User: The target is the Death-on-curing protein from Pseudomonadota.

Target sequence: MGEVTEPVWIEAELALAIHDRQLAEHGGPIGVRDAAALESALGRPRNQWAYGESDLCALAAAYAYGVARNHPFTDGNKRTAWVLARLFLALNNVQVGFAPEDAIQMVLALASGSLGEGEVARWFKARLS

Starting antibody Fv, numbered sequentially along each chain: VH: EVQLVESGGGLVQPGGSLRLSCAASGFKLRWYLLSWVRQAPGKGLEWVSVIEVGGGTGYADSVKGRFTISRHNSKNTLYLQMNSLRAEDTAVYYCARIRQRAMVWGQGTTVTVSS VL: DIVMTQSPSFLSASVGDRVTITCRASQGISKYLAWYQQKPGKAPKLLIYAASKLQSGVPSRFSGSGSGTEFTLTISSLQPEDFATYYCQQGKSGPQVTFGQGTKLEIK

This is the structural model for those sequences.
Amino acid sequence: MGEVTEPVWIEAELALAIHDRQLAEHGGPIGVRDAAALESALGRPRNQWAYGESDLCALAAAYAYGVARNHPFTDGNKRTAWVLARLFLALNNVQVGFAPEDAIQMVLALASGSLGEGEVARWFKARLS
Amino acid sequence: EVQLVESGGGLVQPGGSLRLSCAASGFKLRWYLLSWVRQAPGKGLEWVSVIEVGGGTGYADSVKGRFTISRHNSKNTLYLQMNSLRAEDTAVYYCARIRQRAMVWGQGTTVTVSS
Amino acid sequence: DIVMTQSPSFLSASVGDRVTITCRASQGISKYLAWYQQKPGKAPKLLIYAASKLQSGVPSRFSGSGSGTEFTLTISSLQPEDFATYYCQQGKSGPQVTFGQGTKLEIK
């Protein structure tokens, strides 16, 4: 059967744990700035999937974009956005390969607002193993 | 097992109000898109409203300003508050979970608006 | 609003027949088309989504095809339980969906 499989999603508790780890490793003020913004960010890929998006790279980009733009945390939003996107791909058995400097450039472009959601999706898609 | 069970339908006079409930089981409704769709007696299906993950909502033009979709996450229940009811609102009301632009339906509850 | 038009509105057929129902959209909807079966007094049941993908638990005698503006539902060999009303639904316009007017399939 050609049924579309529902992805393994990132739960709110896992997103919070990832953020806590980013702060422990890199510093910065702790806490959730806006819990509704976090729920909205985590909901973005779920809404896209419900509306027919099945490309896992597109859904990963939605996680990154939602967290980076909604700023649900006091600090560490861009680092957390990056880690959540990669984790989503890993949970769904998608392997990506990249040079560390390429990843840093993508995260900086996302943080500055110069990189759109579609561009993040294409970045992942170009690096599938 | 995923289930949606509607309740709260009944007979109400024009201008009255009614609140429909849809109890979800087998999934956490806060993390899924939910919709209301209605079917007037002997008629086809008409989309009424949607609530998205994160709280975004949408309404059909025929019900805007009169109906409000909401949910209570800890009760795992979707609601449709219907105000200023009219005879043309008479229908079976279904709640549905949206996946891949298609709907998985509950059993329906009947609303009759009549004097 | 995207108008969905089904044809025929009414169809009489015998057990064992092959039946085709068509659905036309007023503008392109890509593959965002679903088919539902509804029996009297019951909720609609999803048969096909994404124009051609069979919902889990639906018999393989049901199939869907088409893209853009014209879509078909085919039942390869009718069974007694298949006599029902069938609806198509477009999903292109995001949360707002519209349905065809229905096709009532009756026993000949």

The structures and changes in binding discussed here are computational predictions, with no confirmation by measurement.

In the first trial, is heavy W31F an upgrade over the starting design?

Reply: No, it's a large predicted downgrade. In CDR-H1, heavy W31 lies against target E39, L42 and R46. Phenylalanine keeps the R46 contacts, including a backbone hydrogen bond, but trades E39 and L42 for target E11. The smaller ring probably fits this helical surface less well, and tryptophan stays.

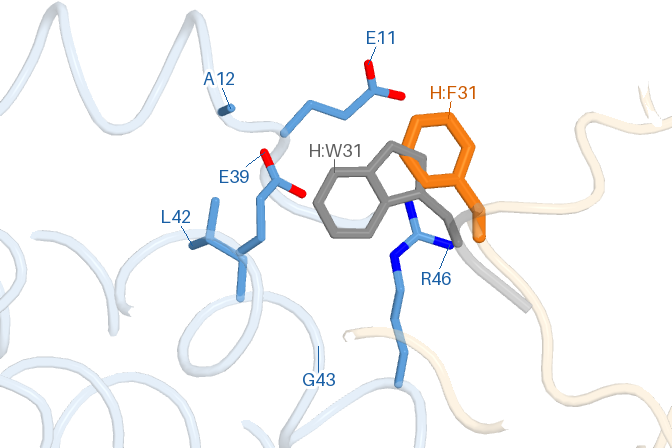
Heavy W31F near target E11, E39, L42 and R46, with the old side chain gray, the new one orange and target residues blue. Dashes in these pictures mark polar contacts in a single prediction; the text goes by what most predictions agree on, which may be fewer bonds.

User: Do heavy I98V and light G94T together strengthen or weaken the complex?

Reply: They are predicted to strengthen it, and the pair becomes the running best. In CDR-H3, valine keeps isoleucine's contact with target A50. In CDR-L3, threonine rests against target Y51, which glycine only grazed. Covering that ring may help, but the credit cannot be divided between the substitutions.

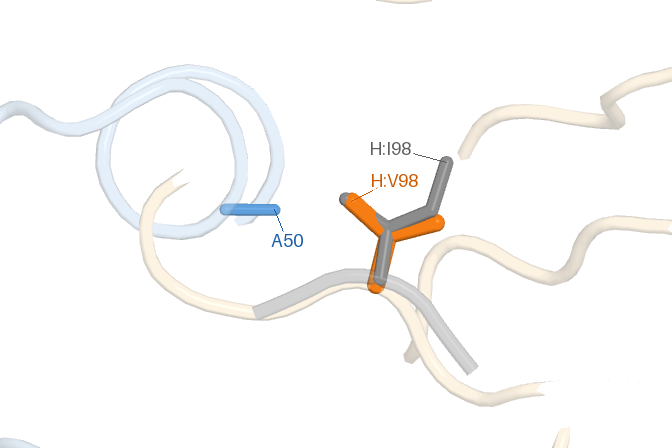
Heavy I98V beside target A50.

User: Verdict on light Q55F?

Reply: Beneficial in the prediction, so it carries forward. This CDR-L2 glutamine hardly reaches target E3, whereas phenylalanine packs against it. A ring may suit the nonpolar stretch of the glutamate side chain. The gain comes even though heavy V98 loses contact with target A50.

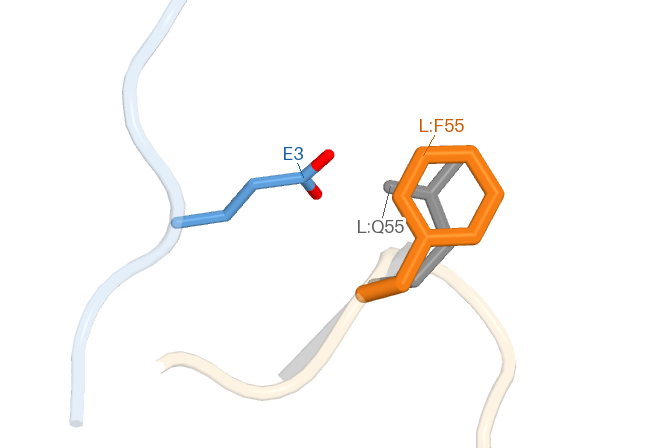
Light Q55F beside target E3.

User: Can you tell me whether light I29V improves or worsens binding?

Reply: Neither; it is predicted to be neutral. Neither side chain at this CDR-L1 position makes lasting contact with the target, which likely explains why removing a methyl group matters little. Isoleucine stays.

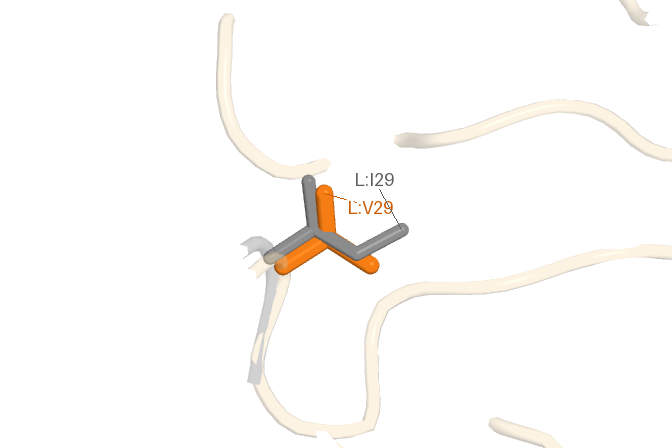
Light I29V, with no target residue close enough to draw.

User: Is heavy R30S an upgrade over the running best?

Reply: No, it's a predicted downgrade. Heavy R30 in CDR-H1 forms a salt bridge with target E39 that short, uncharged serine cannot replace. Its neighbor, heavy W31, shifts from target E39 and L42 toward E11, and heavy R97 loses a salt bridge with target E6. The arginine, which is retained, may therefore also help seat the loop.

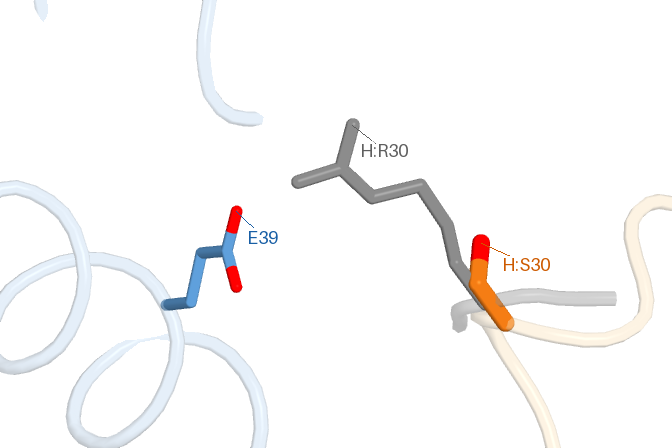
Heavy R30S beside target E39.

User: Do heavy G54T and heavy R97S strengthen or weaken the complex?

Reply: They weaken it greatly in the prediction and are discarded. In CDR-H2, glycine skims target S40, and threonine adds only glancing contacts with target G43, R44 and N47. In CDR-H3, serine gives up the salt bridge from heavy R97 to target E6, although heavy R99 picks up that partner. Lost charge or crowding near the helix could be responsible.

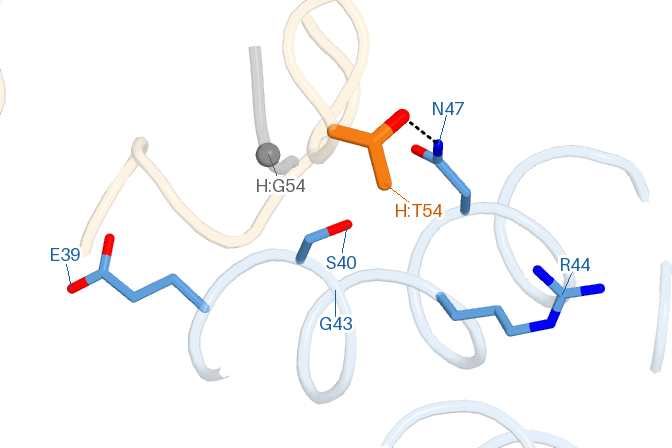
Heavy G54T near target S40, G43, R44 and N47.

User: Verdict on heavy G54T with light K53E?

Reply: Detrimental, as modelled, so neither is kept. Threonine makes the same faint contacts as before. Light K53 in CDR-L2 lies against target M1 and V4, while glutamate only brushes target G2 and brings negative charge toward an acidic segment. Both pairs containing heavy G54T lose ground, which casts suspicion on it without isolating its effect.

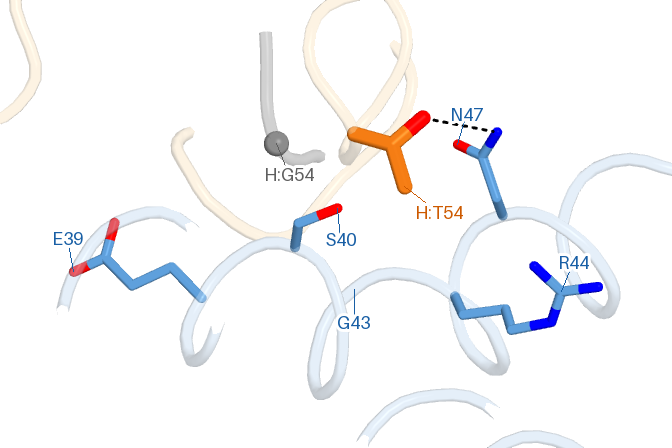
Heavy G54T in this pairing, near target S40, G43, R44 and N47.

User: Does light F55Y improve or worsen binding?

Reply: Neither; the prediction is about level, and phenylalanine stays. Tyrosine adds a hydroxyl and touches target E3 more lightly without an evident cost. Either ring seems acceptable, so close packing on target E3 may not fully explain the earlier gain over glutamine.

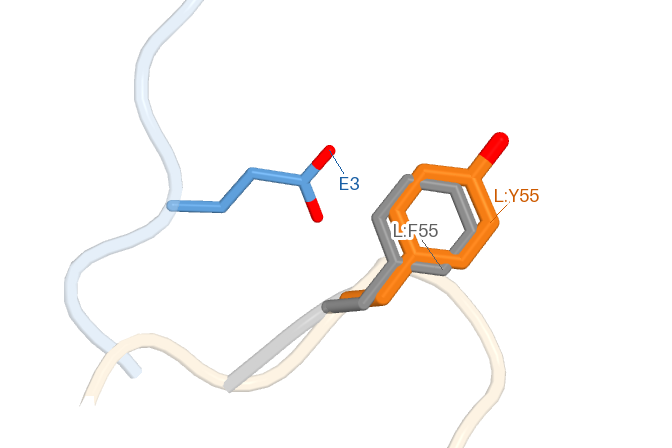
Light F55Y beside target E3.

User: Are heavy E52D and heavy Q100Y an upgrade over the running best?

Reply: No, they are a large predicted downgrade and are dropped. Heavy E52 in CDR-H2 packs against target Y51 and hydrogen bonds to it, but the shorter aspartate meets target N47 instead. In CDR-H3, tyrosine loses glutamine's packing on target W49 and its hydrogen bonds to the backbone of target W49 and E53, bonding instead to target G52 and S54. Heavy R97 also parts from target E6, and heavy R101 from target G52. Either substitution could be the main cause.

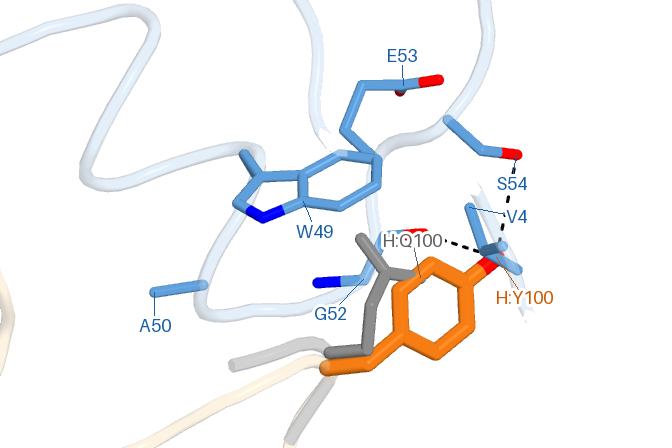
Heavy Q100Y near target V4, W49, A50, G52, E53 and S54.

User: Does heavy L33Y strengthen or weaken the complex?

Reply: It is predicted to weaken it greatly, so leucine stays. Heavy L33 in CDR-H1 nestles against target N47, A50 and Y51. Tyrosine gains a hydrogen bond to Y51 but loses N47, while heavy E52 stops packing on target Y51 and heavy R101 on target G52. The ring appears too bulky for this spot.

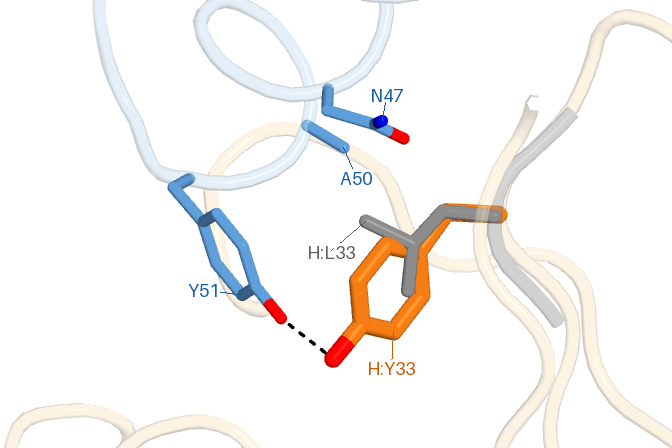
Heavy L33Y near target N47, A50 and Y51.

User: Verdict on light S52N?

Reply: Neutral in the prediction, and it is not adopted. This CDR-L2 serine only grazes target M1, and asparagine makes no steady contact. The position seems too peripheral for this polar swap to matter.

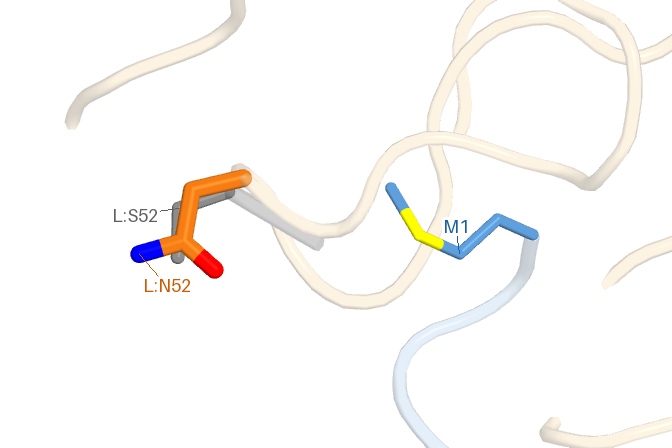
Light S52N near target M1.

User: Can you tell me whether heavy L33F improves or worsens binding?

Reply: It sharply worsens predicted binding and is set aside. Like tyrosine, phenylalanine keeps target A50 and Y51 but loses N47, and heavy R101 again loses its packing on target G52. That points to the ring's bulk as the problem, since there is no hydroxyl this time.

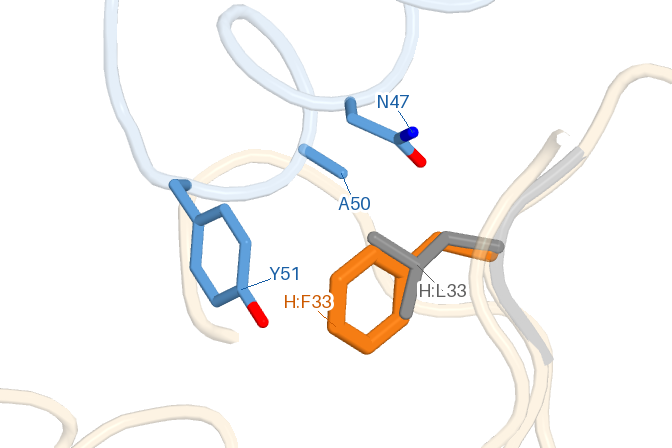
Heavy L33F near target N47, A50 and Y51.

User: Are heavy W31G and heavy R99I an upgrade over the running best?

Reply: No, they're a predicted downgrade, and neither is kept. Glycine preserves the backbone hydrogen bond to target R46 but loses all of tryptophan's packing. In CDR-H3, isoleucine still touches target W49 but lacks arginine's salt bridge to target E3 and hydrogen bond to the backbone of target V4. Heavy R97 also loses target E6. Any of these losses could contribute, though the contacts do not explain why the pair costs less than heavy W31F alone.

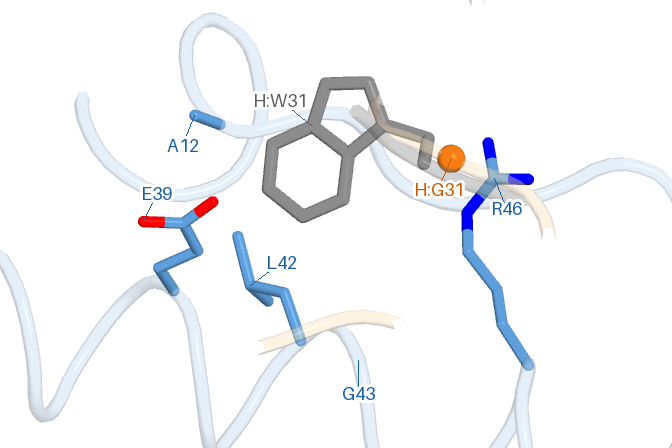
Heavy W31G near target E39, L42 and R46.

User: Does heavy L33V strengthen or weaken the complex?

Reply: It is predicted to strengthen it and becomes the running best. Valine keeps leucine's contacts with target N47, A50 and Y51. Heavy V98 now packs on target A50 and Y51, and light K53 hydrogen bonds to the backbone of target G2. A compact side chain plausibly lets the neighboring loops settle closer, consistent with the poor showing of both rings.

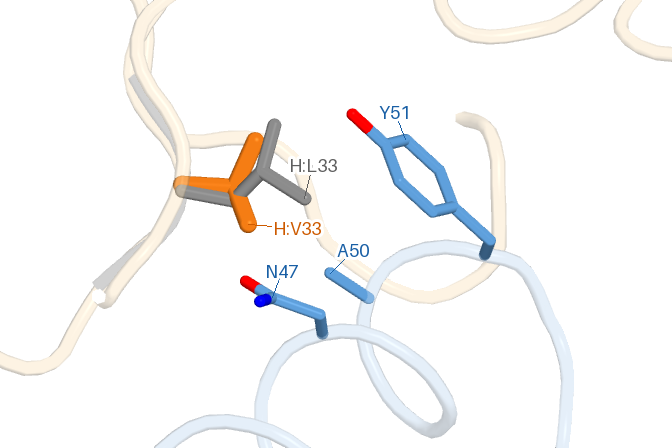
Heavy L33V near target N47, A50 and Y51.

User: Verdict on heavy E52N?

Reply: Neutral, by prediction, so glutamate stays. Asparagine preserves the hydrogen bond and packing with target Y51, although heavy V53 loses contact with target R46 and heavy V98 with target Y51. Negative charge appears dispensable here. Asparagine is about as short as aspartate, so length alone is unlikely to explain the earlier result with heavy E52D.

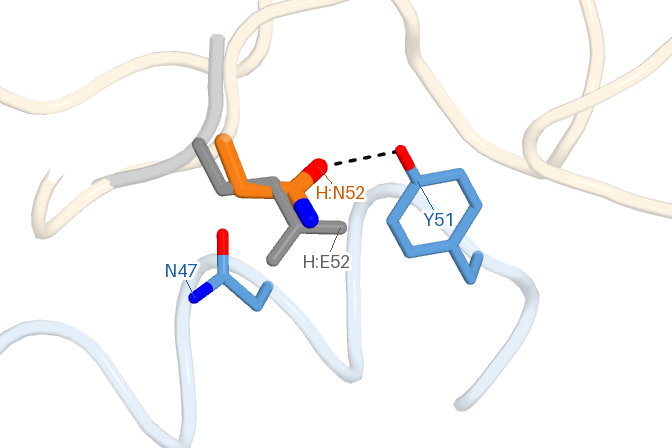
Heavy E52N near target N47 and Y51.

User: Which design is best overall, and what does this target want from a binder?

Reply: The best design carries heavy L33V and I98V with light Q55F and G94T. It is predicted to bind far better than the start, with a confidently modelled interface.

Final sequence: VH: EVQLVESGGGLVQPGGSLRLSCAASGFKLRWYVLSWVRQAPGKGLEWVSVIEVGGGTGYADSVKGRFTISRHNSKNTLYLQMNSLRAEDTAVYYCARVRQRAMVWGQGTTVTVSS VL: DIVMTQSPSFLSASVGDRVTITCRASQGISKYLAWYQQKPGKAPKLLIYAASKLFSGVPSRFSGSGSGTEFTLTISSLQPEDFATYYCQQGKSTPQVTFGQGTKLEIK

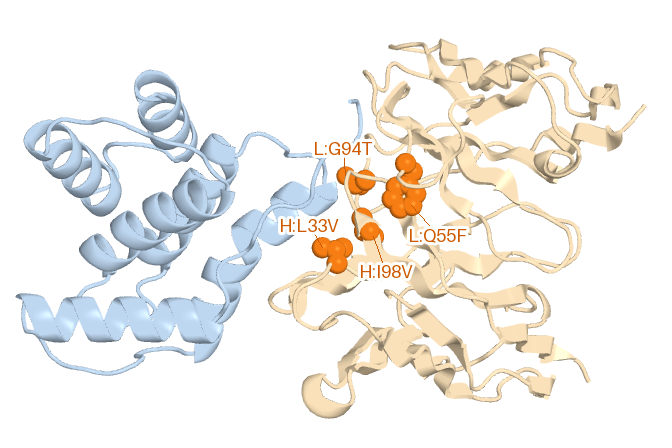
The whole final complex, with the target pale blue, the binder pale orange and side chains that differ from the start as orange spheres.

The predictions favor compact side chains around target A50 and Y51: valine at heavy 33, alongside the jointly introduced heavy V98 and light T94. Heavy 52 suits a polar residue that hydrogen bonds to target Y51, either glutamate or asparagine. Along the target helix, they favor heavy R30 for the salt bridge to E39 and heavy W31 for covering E39, L42 and R46.

Near the target's acidic N-terminus, they favor an aromatic ring at light 55. They also support keeping heavy R97, R99 and Q100, light K53 and the small heavy G54, though these were changed only in pairs. Light 29 and 52 appear to tolerate conservative substitutions. The clearest things to avoid are aromatic rings at heavy 33, phenylalanine at heavy 31 and loss of the arginine at heavy 30.